Design review of a nanobody against NblA

The target is the phycobilisome degradation protein NblA from Cyanophyceae.

Target sequence: MMTPQVSAPQLSIEQIVLEIFSTRRITRTDRRRLMSMLLAKDFLSSEEQNSINRMFESLRQGAIRVVD

Starting nanobody, numbered sequentially along the chain: QVQLQESGGGTVQPGGSLKLSCSAAPESGSKVNLVGWFRQAPGQEREFVAGILWSIGMTYYADSVKGRFTISRDNAMNAVYLQMNSVKAEDTAVYYCAARDLEPSTMDSVKSFYWGQGTQVTVSS

Predicted structure:
């Protein structure tokens, strides 16, 4: 079997945000990963920007809980 | 559009402390949501130092500065600070403040960052 290395989990911003909505919780790991990606990207697409802003709005409204 | 102004750079001895400031002066209608500090030593690529998501106060640090540097915000002054403690020679660099506006209604794509002019930090004996 040719093992391309089983890809290390590389989540897109959109996938990370969807997972946060699914669990209704944003963990320390989620926050680190999201921040790292936001700081690394030269440009954000409209979809990425919309996903992030939906998450921020949900945090402001209390629909997503900040957890450790 | 966001305009950024850094201050606080200078010369400091190893083990010393220095506090950098980044003031945002947003134009009408623009808000800063993500602010970061980056640094660049001569002949090196720019590297991330610390970042803060303004609206929720979430912070993140590069491993090389974790435990030594602290990023914070001041909503009243519309400013972000980088407190540098226990500085080392390897911290010598030009430090740039950078911001990214994440407002959903502003554009179809968002530039990576708006950059300040930079402030020199020199760690020397």
């Amino acid at each position: 079997m040719m093992t391309p290395q089983v890809s290390a989990p590389q989540l897109s911003i959109e996938q990370i945000v969807l997972e946060i909505f699914s669990t209704r919780r944003i963990t320390r790991t989620d926050r680190r990963r999201l921040m790292s990606m936001l700081l690394a990207k030269d440009f954000l697409s409209s979809e990425e920007q919309n996903s992030i802003n939906r998450m921020f709005e949900s945090l402001r409204q209390g629909a997503i809980r900040v957890v450790d | 559009q966001v305009q950024l102004q850094e201050s606080g750079g200078g010369t400091v001895q190893p083990g010393g402390s220095l506090k950098l400031s980044c003031s945002a002066a947003p134009e009408s209608g623009s808000k800063v949501n993500l602010v970061g500090w980056f640094r660049q030593a001569p002949g090196q690529e720019r590297e991330f130092v610390a970042g803060i998501l303004w609206s929720i106060g979430m912070t993140y640090y590069a491993d090389s500065v974790k435990g030594r540097f602290t990023i914070s915000r001041d909503n009243a002054m519309n400013a972000v600070y980088l407190q540098m403690n226990s500085v080392k020679a390897e911290d010598t660099a030009v430090y740039y403040c950078a911001a990214r506006d994440l407002e959903p209604s502003t554009m179809d794509s968002v530039k990576s960052f708006y950059w300040g002019q930079g402030t020199q930090v020199t760690v020397s004996s």

All structures and binding outcomes here are computer predictions from a modelled interface, not measurements.

The first variant is R100W/M107F/V110L, all in CDR3. The starting nanobody cannot be placed reliably on the target, so the old residues have no assignable contacts. The variant ranks worse and is no easier to place, leaving no structural explanation for the result.

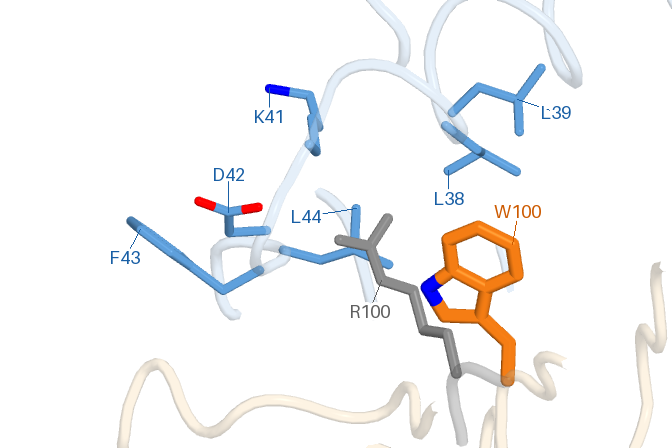
R100W near target Leu38, Lys41, Asp42 and Leu44, with the old side chain gray, the new one orange and target residues blue. Here and below, any dashes link polar atoms that lie close in one sampled model; some don't hold up in repeat predictions, and the text doesn't count them.

I56H/Y60F changes CDR2 of the same starting sequence. Predicted binding is about the same, and the mutations are not kept. This variant does take up a defined position: binder His56 hydrogen-bonds to the backbone of target Phe56 and lies against that residue and Arg60, while binder Phe60 meets target Arg31 and Met35.

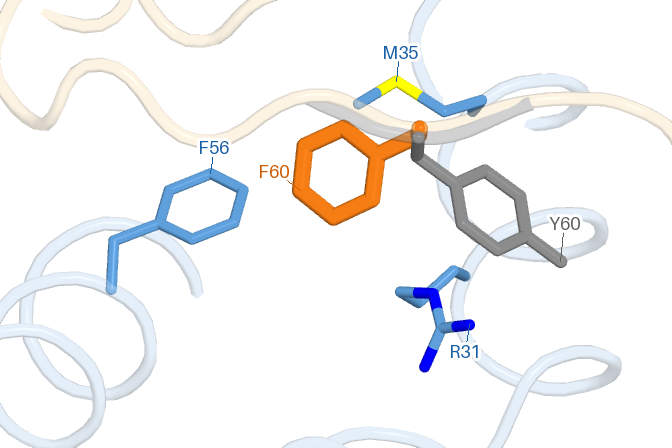
Y60F beside target Arg31, Met35 and Phe56, with the old binder laid onto the new pose.

N33Y/M58E/E103I/K111L alters all three CDRs of the start. It is predicted to stabilize the complex and becomes the current lead. Binder Glu58 forms salt bridges with target Arg28 and Arg31, while Ile103 and Leu111 in CDR3 rest against target Asn53 and Gln49, respectively. Binder Tyr33 has no consistent partner. An acid facing a basic stretch of helix is a plausible source of the gain, although no mutation is tested alone.

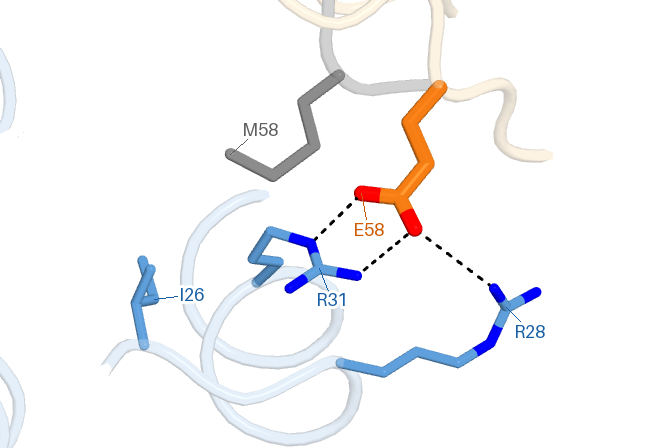
M58E with target Ile26, Arg28 and Arg31.

Y60F/L102A/S112P changes a tyrosine that contacts target Arg32 and Met35, a leucine among target Leu38, Ile52 and Phe56, and a serine against target Phe43. The calculation disfavors it, and the binder no longer has a dependable position. Alanine may leave the hydrophobic patch uncovered, or proline may strain CDR3.

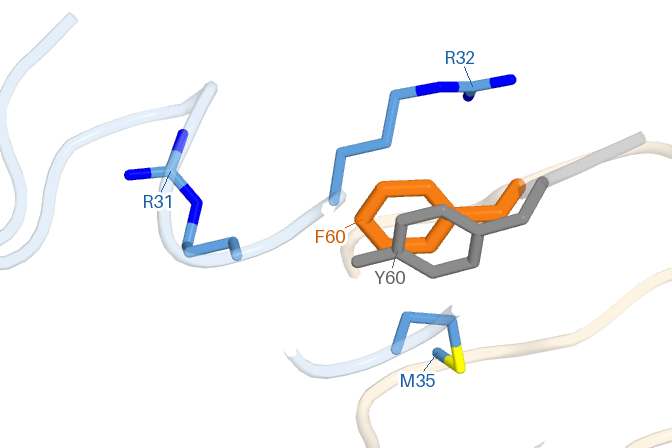
Y60F with target Arg31, Arg32 and Met35.

Next comes R100I/F113Y. Binder Arg100 hydrogen-bonds to the target backbone at Leu38, Lys41 and Asp42 and leans on Leu44, while binder Phe113 touches target Leu39. Predicted binding is much weaker, with no reliable arrangement of the complex. The arginine probably caps carbonyls exposed where the target helix ends, which isoleucine cannot do. The added hydroxyl at position 113 may also suit its nonpolar neighbor poorly.

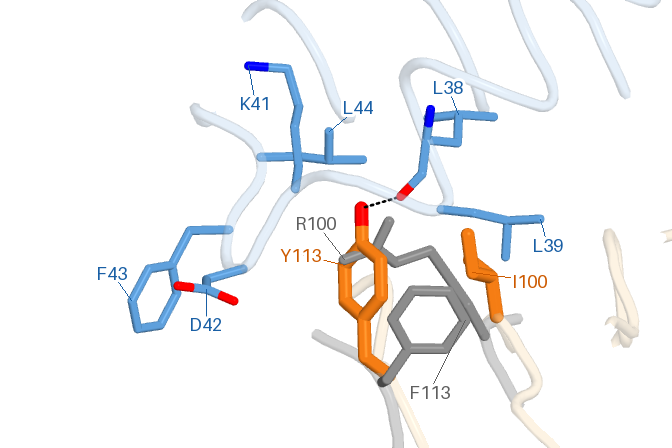
R100I/F113Y beside the target segment from Leu38 to Leu44.

S112Y/F113I replaces the binder residues that meet target Phe43 and Leu39, respectively. The predicted effect is negative, and the binding geometry becomes uncertain. A large ring at position 112 could crowd the target loop, and isoleucine may not reproduce the fit of the phenylalanine.

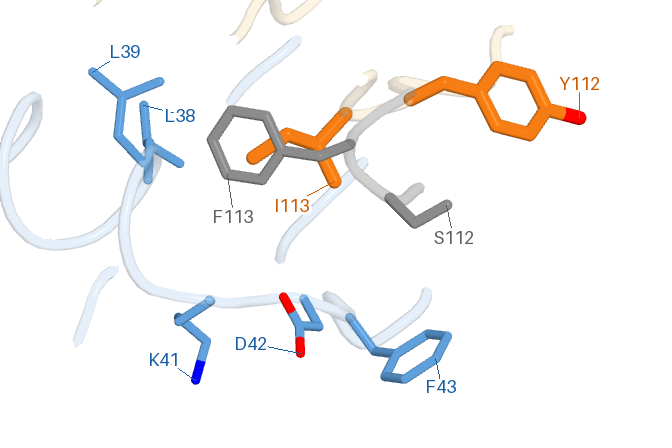
S112Y/F113I near target Leu39, Asp42 and Phe43.

In S30P/V35W/S112G, the old Ser30 has a backbone hydrogen bond to target Arg60, binder Val35 has no lasting contact, and binder Ser112 sits against target Phe43. This variant ranks better and is carried forward as the current lead. Neither Pro30 nor Trp35 engages the target consistently, and Gly112 only grazes target Asp42 and Phe43. The benefit may therefore come from loop shape, with a firmer CDR1 or an easier turn in CDR3.

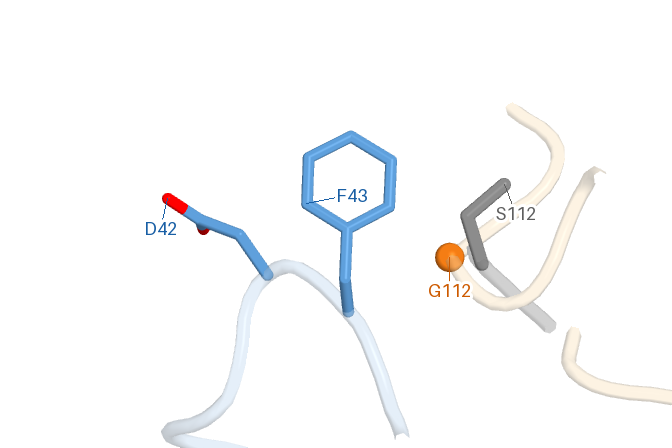
S112G next to target Asp42 and Phe43.

Y33R/L34F/Y60F/L111N is built on this new lead, in which binder Tyr33 lies against target Ile52 and Phe56. Binder Leu34 meets target Met35, Leu38 and Leu39, and binder Tyr60 meets target Arg32 and Met35. Binder Leu111 shares a main-chain hydrogen bond with target Leu44 and contacts both it and Gln49. The variant is predicted to destabilize the complex greatly. Arg33 finds no stable partner and Asn111 touches only target Phe43, though both new phenylalanines stay on the target helix. Losing nonpolar packing at positions 33 and 111, along with the main-chain bond, is a likely cause.

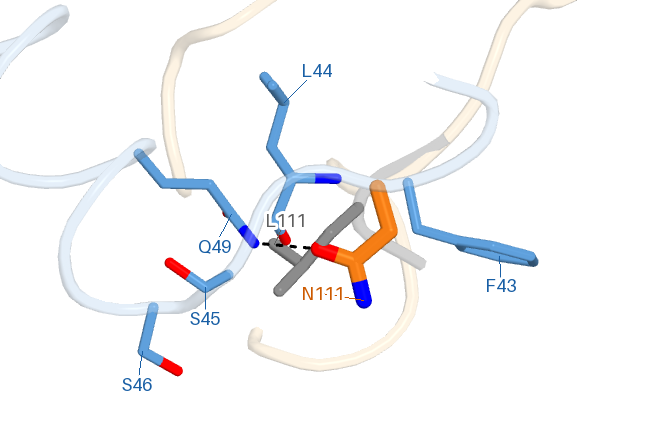
L111N with target Phe43, Leu44, Ser45 and Gln49.

Y33W/Y60S/L102M/S105R replaces the same two tyrosines, together with binder Leu102, now against target Asn53 and Phe56, and binder Ser105, which brushes target Asn50. It ranks far worse. Trp33 keeps the tyrosine's partners and adds target Leu38, and binder Glu58 gains a salt bridge to target Arg32. However, Ser60 retains only target Met35, Met102 leaves target Phe56, and Arg105 hardly reaches target Gln49. The packing lost at positions 60 and 102 may outweigh the additions.

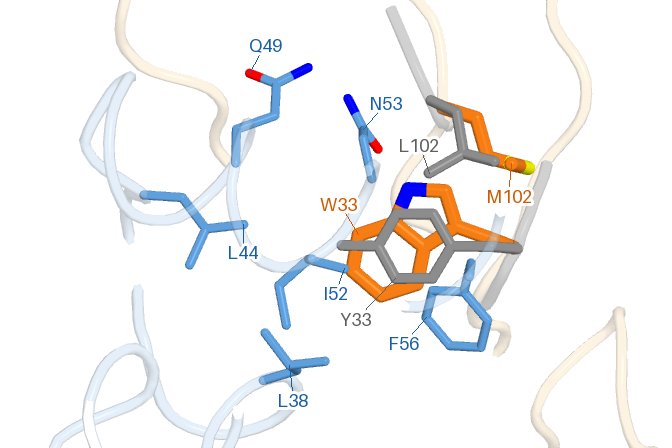
Y33W/L102M among target Leu38, Ile52, Asn53 and Phe56.

S28L/W54L changes two binder residues that make no sustained contact with the target. The ranking is essentially unchanged, so the current lead stays. Neither leucine picks up a partner, which fits positions lying outside the interface.

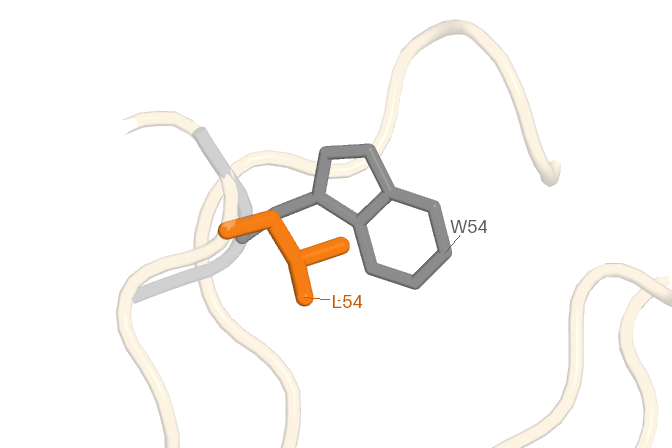
W54L, with no target residue near enough to show.

In I52A/L53W/L102I/S105R, binder Ile52 and Leu53 both face target Met35, the former only lightly. Binder Leu102 contacts target Asn53 and Phe56, and binder Ser105 skims target Asn50. Predicted binding is weaker. Trp53 reaches target Arg31, Phe56 and Leu59, and Ile102 stays on target Phe56, but the nanobody shifts. Its Tyr33 leaves target Ile52 and Phe56, and its framework Phe48 leaves target Leu39. The bulky tryptophan may win its contacts by displacing the rest of the binding surface.

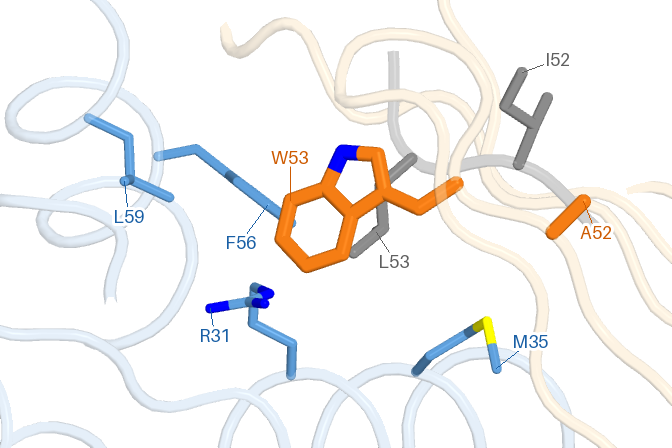
I52A/L53W with target Arg31, Met35, Phe56 and Leu59.

I52F/R100Y/F113Q replaces the isoleucine near target Met35, the arginine bonded to the backbone of target Leu38 and Lys41, and the phenylalanine on target Leu39. It is strongly disfavored by the calculation and yields no trustworthy placement. Tyrosine, like isoleucine, presumably cannot supply the several hydrogen bonds of a guanidinium group, although the other mutations may share the blame.

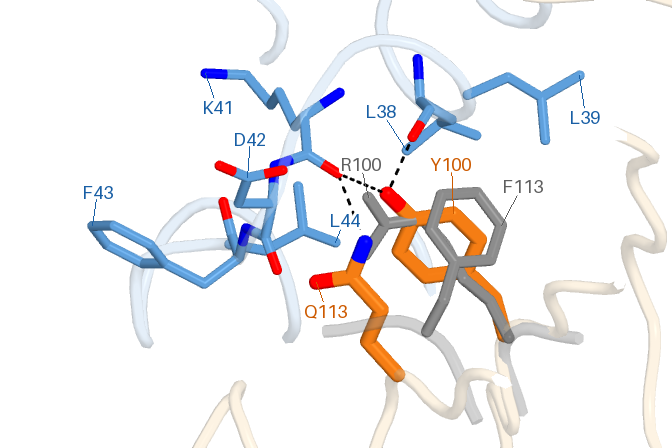
R100Y/F113Q near target Leu38, Leu39, Lys41 and Leu44.

G29A/V32L slightly enlarges two CDR1 residues, neither in regular contact with the target. Predicted binding is much stronger, and this becomes the current lead. Ala29 and Leu32 also stay off the target, but binder Glu58 adds a salt bridge to target Arg32. Better packing within CDR1 might settle the neighboring loops, though the contacts alone do not explain so large a gain.

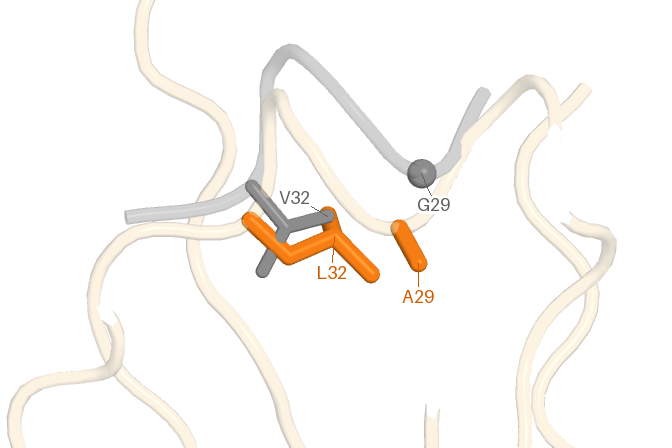
G29A/V32L, with no target residue within drawing range.

Y33R/D108E/L111R replaces the tyrosine on target Ile52 and Phe56, an aspartate with no partner, and the leucine lying along target Leu44, Ser45 and Gln49. The predicted effect is strongly negative. All three new residues make only glancing contacts, and the main-chain bond to target Leu44 disappears. In CDR2, Ile56 loses target Arg31 and Val66, and Glu58 loses its bridge to target Arg32. As with Y33R/L34F/Y60F/L111N, polar replacements at positions 33 and 111 seem unable to preserve the packing.

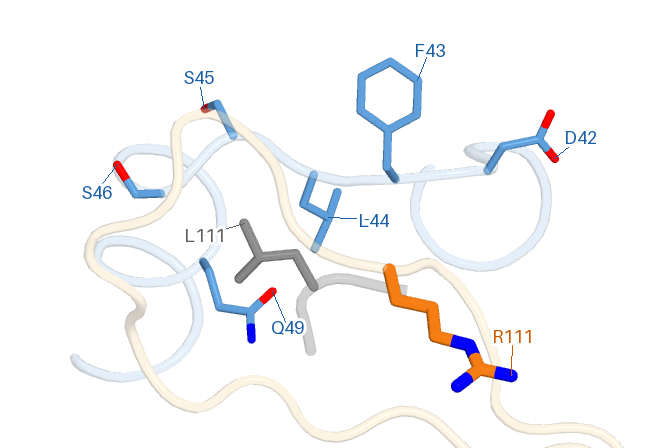
L111R beside target Asp42, Phe43, Leu44 and Gln49.

S55P/S109P puts prolines in place of a serine that lightly touches target Phe56 and another with no regular target contact. The variant ranks far worse. Pro55 sits more fully against target Phe56, but binder Glu58 loses its Arg32 bridge and Met35 contact on the target, and binder Tyr60 parts from target Ser36. Restricting the backbone may pull CDR2 out of alignment with the helix.

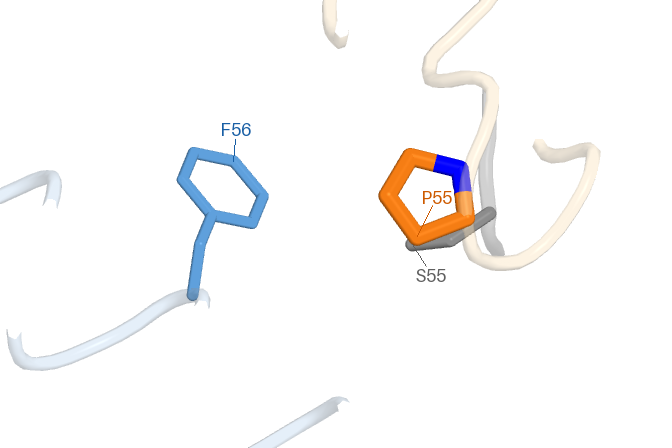
S55P next to target Phe56.

S55I/D108H changes the same serine near target Phe56, along with the unengaged binder Asp108. A large destabilization of the complex is predicted. Ile55 contacts target Phe56 and Leu59, while His108 remains free. Binder Ile56 again loses target Arg31 and Val66, and the bridge to target Arg32 breaks. Both replacements of Ser55 suggest that extra packing here costs more useful CDR2 contacts.

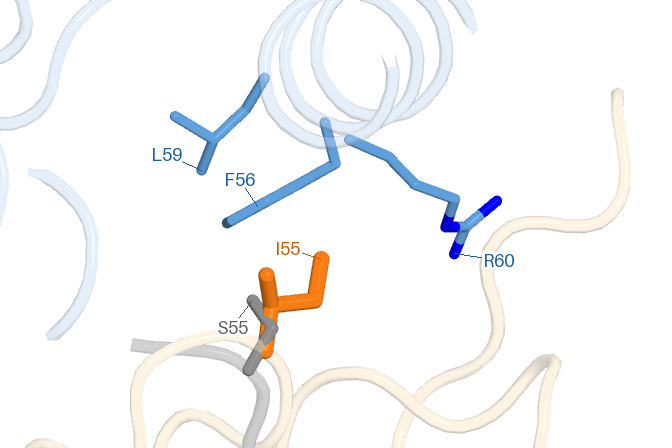
S55I with target Phe56, Leu59 and Arg60.

G51L/T59R/L102D/L111F spans CDR2 and CDR3. Binder Gly51 lies just within reach of target Met35 and Leu39, and binder Thr59 has a backbone hydrogen bond to target Arg32. The leucines at 102 and 111 hold target Phe56 and the Leu44 loop, respectively. Predicted binding is far weaker, and the complex has no well-defined structure. Crowding at position 51 and a charge against the target's aromatic ring are both plausible causes.

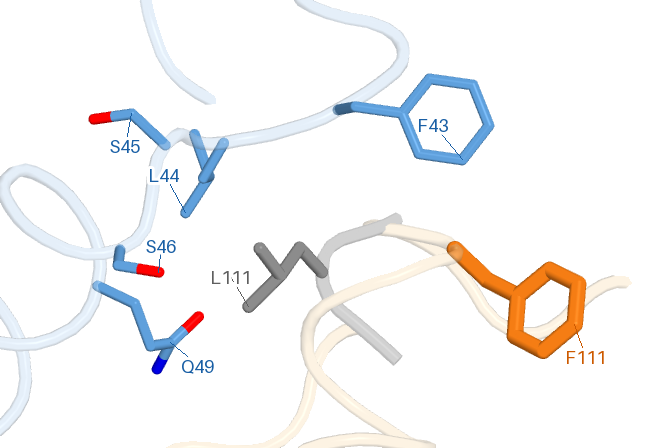
L111F near target Phe43, Leu44 and Gln49, with the variant laid onto the earlier design's pose.

In S28D/S55P/E58S, binder Ser28 has no partner and binder Ser55 grazes target Phe56. Binder Glu58 bridges target Arg28, Arg31 and Arg32 and also touches Met35. The calculation heavily disfavors the variant and cannot position it with confidence. Serine cannot form those salt bridges, which probably matters, but S55P has already appeared in a poorly ranked variant.

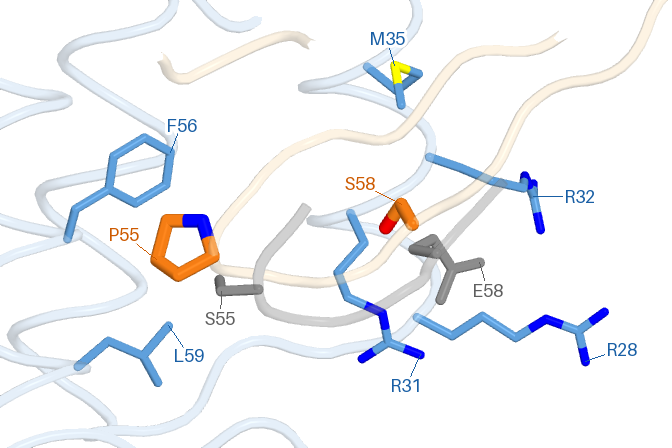
S55P/E58S with target Arg28, Arg31, Arg32 and Phe56.

I56L/E58L/D101R replaces the same bridging glutamate, the isoleucine against target Arg31 and Val66, and an aspartate at the edge of target Gln49. It ranks far worse, again without a reliable binding geometry. Removing two acids and adding an arginine likely makes the binder a poorer electrostatic match for the target's basic helix.

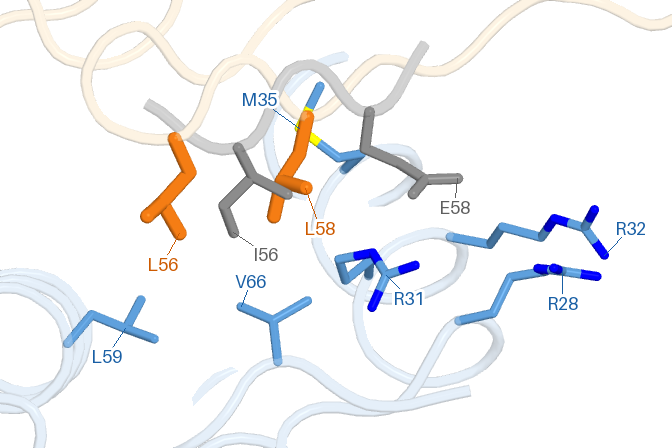
I56L/E58L near target Arg28, Arg31, Arg32 and Val66.

The best design overall is the lead reached with G29A/V32L. It carries G29A/S30P/V32L/N33Y/V35W/M58E/E103I/K111L/S112G, ranks far better than the start and has a confidently predicted interface.

Final sequence: QVQLQESGGGTVQPGGSLKLSCSAAPESAPKLYLWGWFRQAPGQEREFVAGILWSIGETYYADSVKGRFTISRDNAMNAVYLQMNSVKAEDTAVYYCAARDLIPSTMDSVLGFYWGQGTQVTVSS

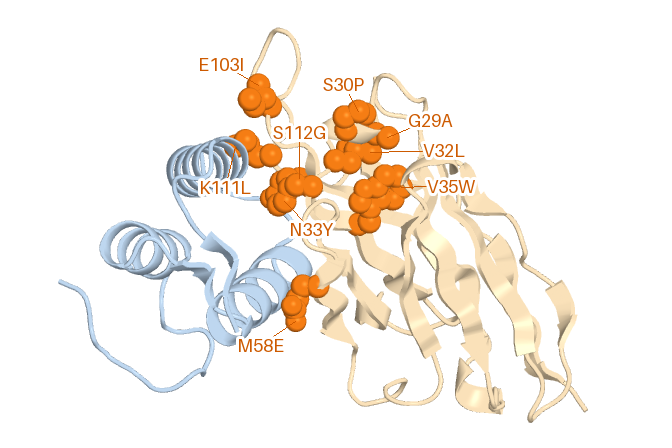
The final complex, with the target pale blue, the binder pale orange and side chains that differ from the start as orange spheres.

The predictions favor a binder that covers the target's hydrophobic helical surface and has a polar anchor on either side. One anchor is an acid, binder Glu58, facing target Arg28, Arg31 and Arg32, supported by the backbone hydrogen bond of binder Thr59. The other is binder Arg100, which bonds to the backbone of target Leu38 and Lys41. Near it, framework Arg46 pairs with target Asp42, and binder Leu111 provides aliphatic packing and a main-chain bond at target Leu44.

Between the anchors, the favored side chains are nonpolar or aromatic. Binder Leu34, Phe38, Phe48, Tyr60 and Phe113 gather around target Leu39, and binder Leu53 and Tyr60 cover target Met35. Binder Tyr33 and Leu102 share target Phe56, while binder Ile56 reaches target Arg31 and Val66. Residues away from the target deserve attention too, since Ala29 and Leu32 in CDR1 together give a large predicted gain without contacting it.

The calculations disfavor variants that remove binder Glu58 or Arg100, put charged or strongly polar groups at binder positions 33, 102, 111 or 113, or add bulk at 53, 55 or 112. These mutations all come in combinations, so each preference is an inference. New contacts are best judged by whether the existing ones survive, because several variants gain local packing, lose contacts elsewhere and rank worse.